The binder covered a surface of the Wallemia large ribosomal subunit protein mL53 where a loop bearing proline and phenylalanine meets a helix and a strand with hydrophobic side chains.

Target sequence: MSIFSYVTNLKLLFNPFHSSSKLCRNVLSLVPPSASTQVNVNITKRDVNSQMVLEYKNGQKLDLEVTDNLDYHSLMRQISKTPNELKLKESI

Starting minibinder, 67 residues: GPGRKPTAADKEAIYEAIIAVIDGKISYDEADRIAEYIKDNFDDNDIDIKRFLGSFLTIIKLKKAEQ

Computed backbone of the complex, before any changes:
Amino acid sequence: MSIFSYVTNLKLLFNPFHSSSKLCRNVLSLVPPSASTQVNVNITKRDVNSQMVLEYKNGQKLDLEVTDNLDYHSLMRQISKTPNELKLKESI
Amino acid sequence: GPGRKPTAADKEAIYEAIIAVIDGKISYDEADRIAEYIKDNFDDNDIDIKRFLGSFLTIIKLKKAEQ
Repeated sequence: MSIFSYVTNLKLLFNPFHSSSKLCRNVLSLVPPSASTQVNVNITKRDVNSQMVLEYKNGQKLDLEVTDNLDYHSLMRQISKTPNELKLKESI
Repeated sequence: GPGRKPTAADKEAIYEAIIAVIDGKISYDEADRIAEYIKDNFDDNDIDIKRFLGSFLTIIKLKKAEQ
């Protein structure tokens, strides 16, 4: 079961020519077609880091800046925290 | 390779293509033809082109899955 089963909204704002766009593309590619997650992608022409917002089924919200120093594993750890807690709660 | 580097004007046109896909203003067949045009006319080893094509193809895939 993907973590996106617990995500109600994924919002991305990025410049497709900026180096941080790769990590955004990686996360976007992880959303399975079967997920009910609402995905909103917006494009900026500004040469700035990407912004990523996740809203979870429990009402929690994660709003983060995707910088060149953020690696995939650190990002996945952050976005998975709430889904992992919710998944554990369901298995009790 | 034999393609050219994108100018600022080329980048502006490419931004509009991504936005048009997001807004549903062009068909997926047209989006695929635009991706082929970019591959044929620009240096596919150029970092800007690699990033754009990655972004464009990812968004097309997402939009196809929403149907």

The binder's first helix lay against target loop residues N15, P16 and F17 and reached I43 and K45. Its third helix met the same loop and continued past target R25 and L28 to V39. All structures and effects on binding described here came from computation rather than experiment. Each mutant was made from the working design, the best so far, which at first was the starting sequence.

## R51K

The R51K mutant looked like a large step backward in predicted binding. In the binder's third helix, R51 had hydrogen-bonded to the backbone of target F17 and rested against F17, H18 and S19. Lysine keeps the charge but lacks the broad guanidinium group, which may have mattered, although the mutant could not be placed reliably.

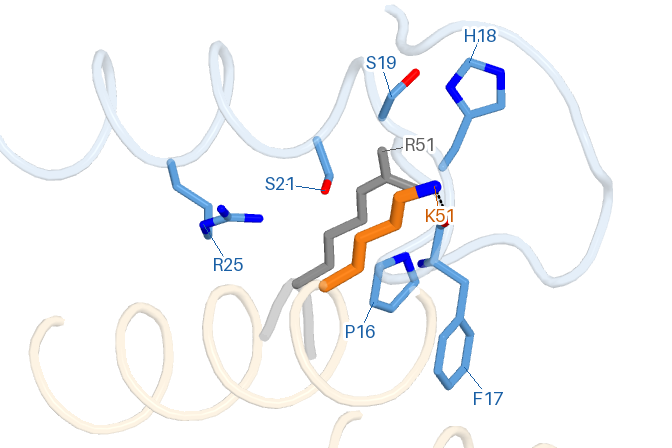
R51K near target F17, H18, S19 and R25, with the old side chain gray, the new one orange and target residues blue. Dashes in these pictures mark polar contacts in a single prediction; the description keeps to bonds found in a majority of the models.

## K11M

For the K11M mutant, the computed strength of binding shrank. K11, in the binder's first helix, had lain against target F17. Methionine offers a similarly long chain without the charge, but its modelled position was too uncertain to explain the loss.

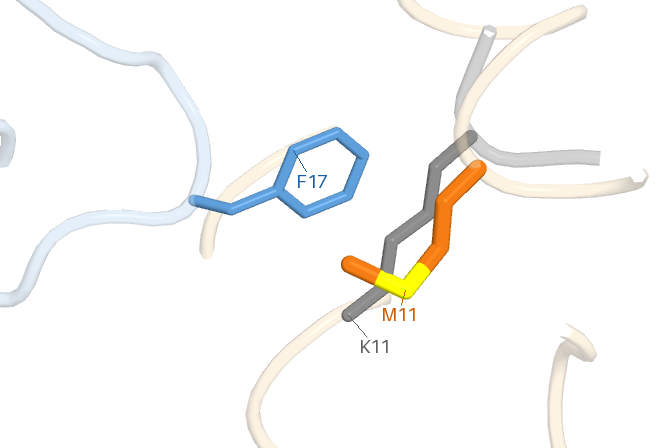
K11M beside target F17.

## E66H

When E66H was introduced, binding was predicted to improve. Near the end of the binder's third helix, E66 had only grazed target V39, whereas histidine settled against target P33. A ring lying on proline plausibly made better use of this spot than a carboxylate. The change was carried forward.

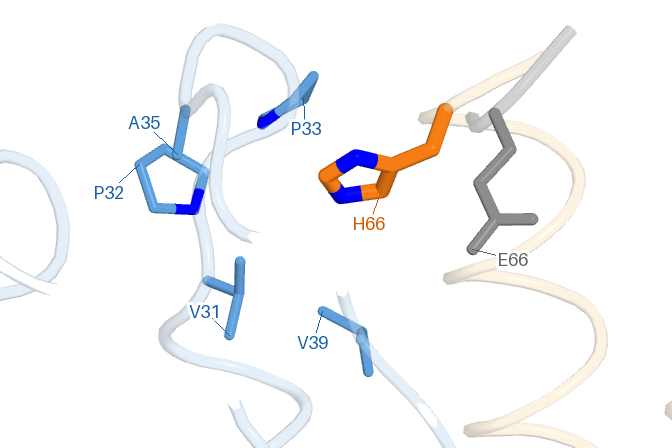
E66H with target V31, P32, P33 and V39.

## Y15F

With the working design as the baseline, Y15F lowered predicted affinity. Y15, in the binder's first helix, had hydrogen-bonded to target N15 while touching P16, F17, I43 and K45. Phenylalanine added target T44 but lost N15 and F17, and binder I22 parted from target V41. The hydroxyl probably helped position the ring.

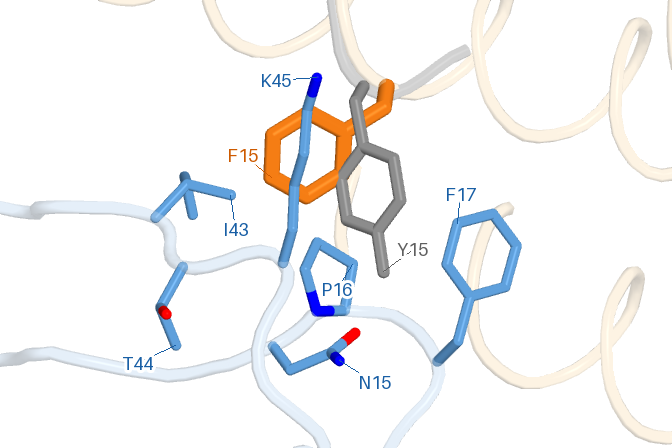
Y15F among target N15, P16, F17, I43, T44 and K45.

## K11L

The K11L mutant was expected to bind far less avidly than the working design. No dependable model showed what replaced the lysine's contact with target F17. Together with methionine, leucine suggested that extra hydrophobicity was no substitute for the lysine.

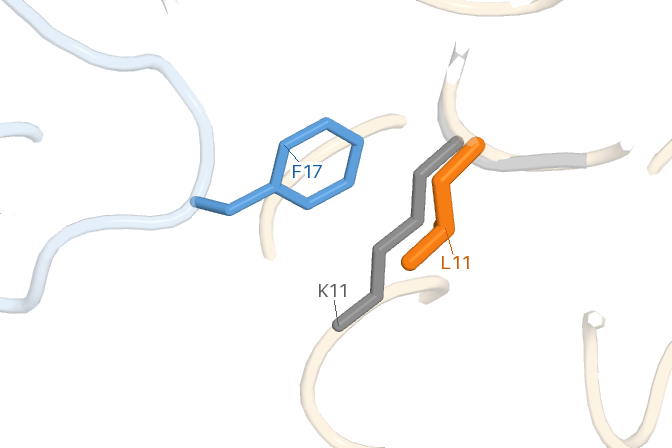
K11L beside target F17.

## F52I

Given F52I, modelled binding dropped sharply. F52, in the binder's third helix, had contacted target F17. Isoleucine touched both P16 and F17, but binder S55 lost its hydrogen bond to target R25, and binder I19 lost contact with target I43. The β-branched side chain may have disturbed the seating of both helices.

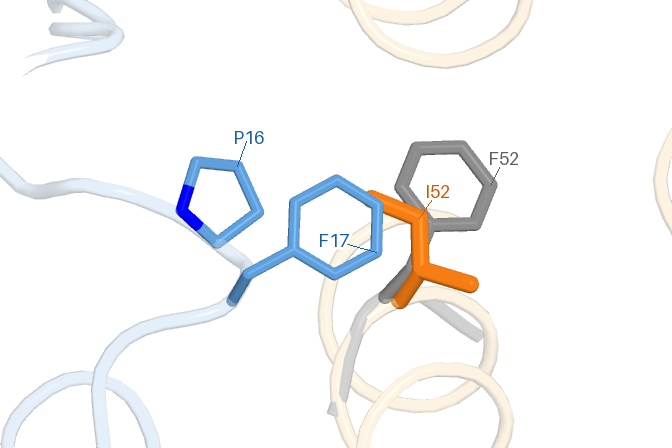
F52I next to target P16 and F17.

## F52Y

In the prediction, the F52Y mutant looked like a major setback. The change added only a hydroxyl to the ring that had met target F17. That polar group may have lacked room or a partner, but the complex was too uncertain to confirm either idea.

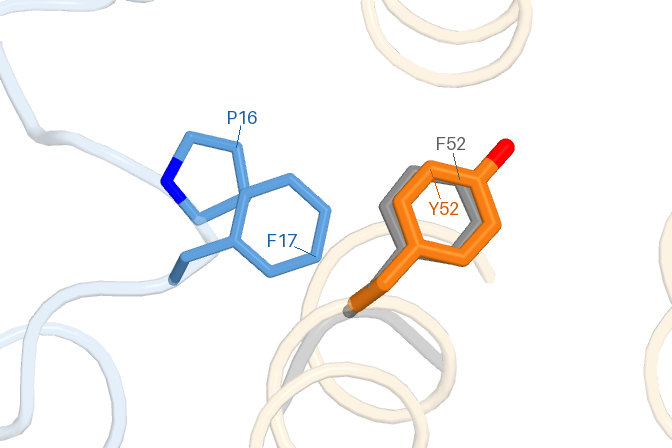
F52Y next to target P16 and F17.

## Y15W

For the Y15W mutant, predicted binding strength fell steeply. Tryptophan kept most of the tyrosine's neighbours and reached target T44, and binder S55 gained a hydrogen bond to the target P16 backbone. As with phenylalanine, however, the bond to target N15 vanished, along with binder I22's contact with target V41. The larger ring may have compounded those losses by fitting poorly.

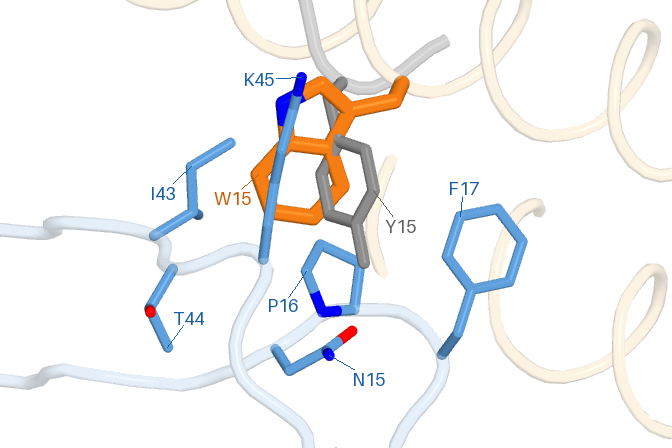
Y15W among target N15, P16, F17, I43, T44 and K45.

## S55E

With S55E in the binder, binding was predicted to weaken greatly. The small serine in the third helix had touched target P16 and hydrogen-bonded to R25. Glutamate might seem a natural partner for that arginine, but no trustworthy arrangement emerged. A longer, charged side chain perhaps fitted badly so near the loop.

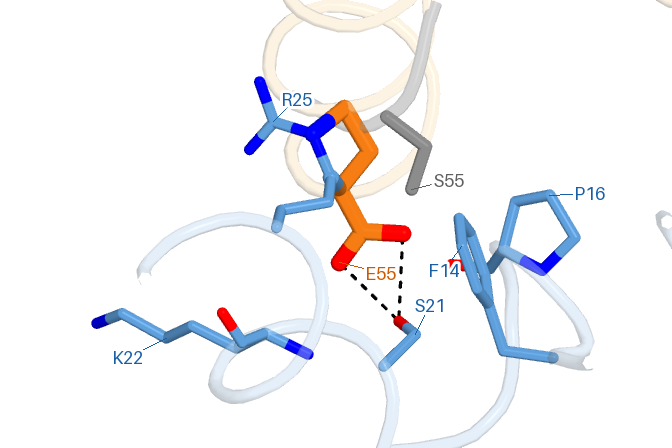
S55E with target F14, P16, S21, K22 and R25.

## R51D

Relative to the working design, R51D greatly lowered computed affinity. Aspartate formed a salt bridge with target R25, and binder F52 gained a backbone hydrogen bond with target P16. Gone were the arginine's bond to the target F17 backbone, its contacts with H18 and S19, and binder I19's contact with target I43. The new charge pair apparently could not replace arginine's reach along the loop.

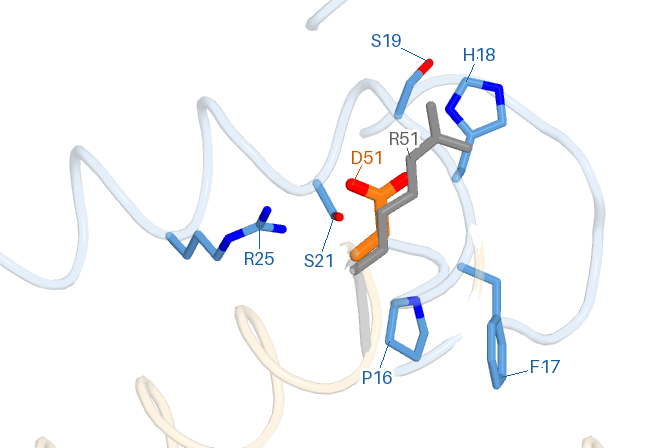
R51D near target F17, H18, S19 and R25.

## L62Y

The L62Y mutant was predicted to bind far more avidly than the working design. L62, in the binder's third helix, had only brushed target L28 and V39. Tyrosine pressed against both and against V31, probably filling a hydrophobic patch that leucine had left open.

Binder S55 and H66 gained hydrogen bonds to the target backbone at P16 and V31, respectively. The gains appeared to outweigh the loss of binder I22's contact with target V41, and of binder R51's bond to target F17 and contact with H18. L62Y joined E66H in the working design.

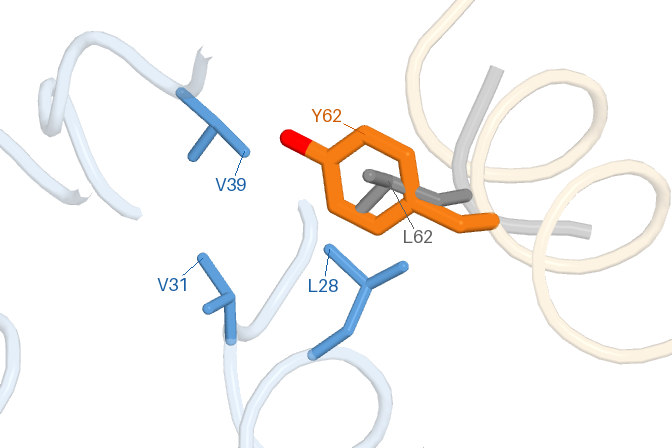
L62Y with target L28, V31 and V39.

## D48R

Given D48R, predicted binding stayed about level. D48, in the binder's third helix, had leaned on target F17, which arginine scarcely reached. Binder R51 regained target H18, while binder K11 lost F17. These shifts may have offset each other, and the change was not kept.

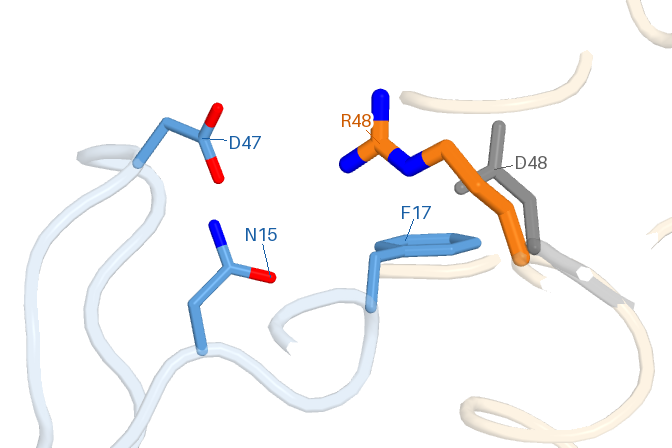
D48R near target N15, F17 and D47.

## K11W

The K11W mutant looked like a long step backward in modelled affinity. Tryptophan still contacted target F17, and binder R51 recovered its bond to that residue's backbone. Yet binder I14, E16 and I19 lost their interactions with target F17, K45 and I43, respectively. The bulky ring may have displaced the first helix, and like methionine and leucine it removed a possibly useful charge.

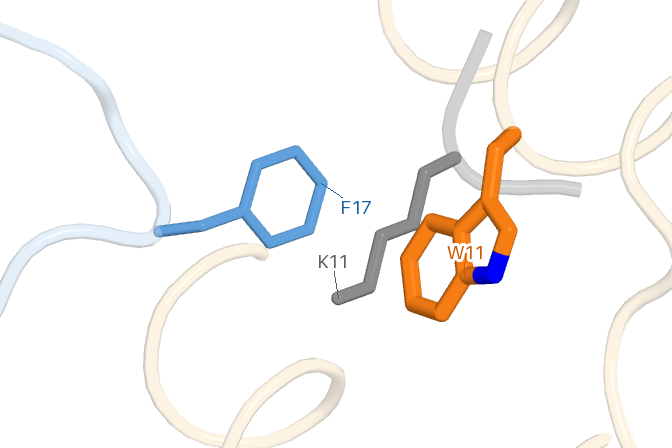
K11W beside target F17.

## S55Q

For the S55Q mutant, the expected strength of binding declined. Glutamine touched target F14, P16, S21 and R25 and hydrogen-bonded to S21, but gave up serine's bond to the P16 backbone. The richer contacts did not explain the decline, though accommodating a long side chain may have carried a cost.

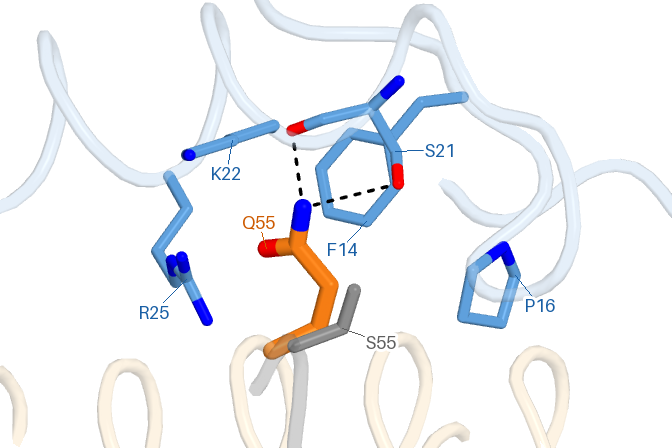
S55Q with target F14, P16, S21, K22 and R25.

## I14M

When I14M was introduced into the binder's first helix, computed binding improved. Methionine lay against target F17, as isoleucine had. Binder I22 regained target V41, while binder E16 lost its salt bridge to target K45. The flexible, unbranched chain may have let the helix settle better along the strand. The change was retained.

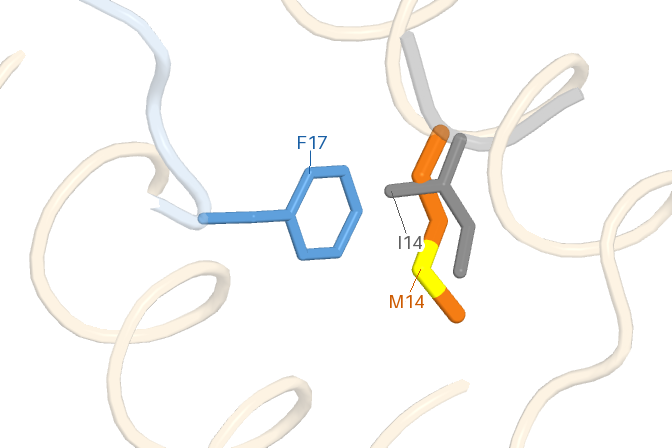
I14M beside target F17.

## S55N

Against the working design, S55N kept predicted affinity near baseline. Asparagine preserved the bond to the target P16 backbone, touched F14 and added hydrogen bonds to S21 and R25, for no net gain. Being shorter than glutamine or glutamate, it was perhaps easier to accommodate. Serine stayed in place.

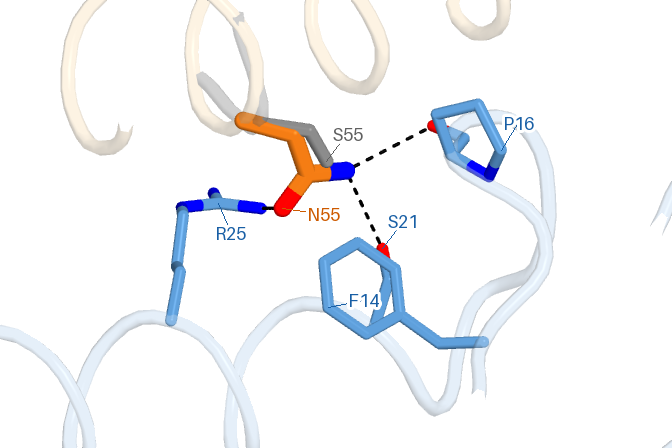
S55N with target F14, P16, S21 and R25.

## The final design and the target's preferences

The best design was I14M/L62Y/E66H, which had a confidently modelled interface and was predicted to bind far better than the start.

Final sequence: GPGRKPTAADKEAMYEAIIAVIDGKISYDEADRIAEYIKDNFDDNDIDIKRFLGSFLTIIKYKKAHQ

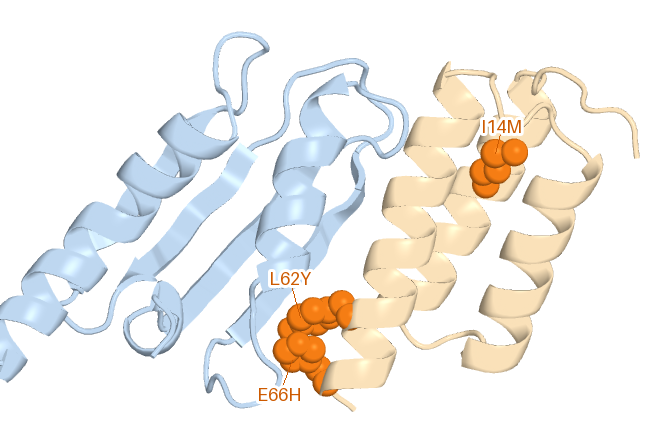
The final complex, with the target pale blue, the binder pale orange and the I14M/L62Y/E66H side chains as orange spheres.

The predictions favored a binder that enclosed target P16 and F17 with closely matched side chains: lysine at 11, flexible methionine at 14, tyrosine at 15 to reach target N15, arginine at 51 and phenylalanine at 52. Binder position 55 suited a short, neutral residue able to bond to the loop backbone, while 48 tolerated a charge reversal. Beyond the loop, binder I18, I19 and I22 covered the target strand around I43, Y62 spanned target L28, V31 and V39, and H66 met target V31 through P33.

The predictions argued against hydrophobic replacements at binder position 11, other aromatic rings at 15, lysine or aspartate at 51, a β-branched or hydroxyl-bearing residue at 52, and long polar side chains at 55. They rewarded added bulk most at the loosely contacted hydrophobic patch, and seldom tolerated it around the loop.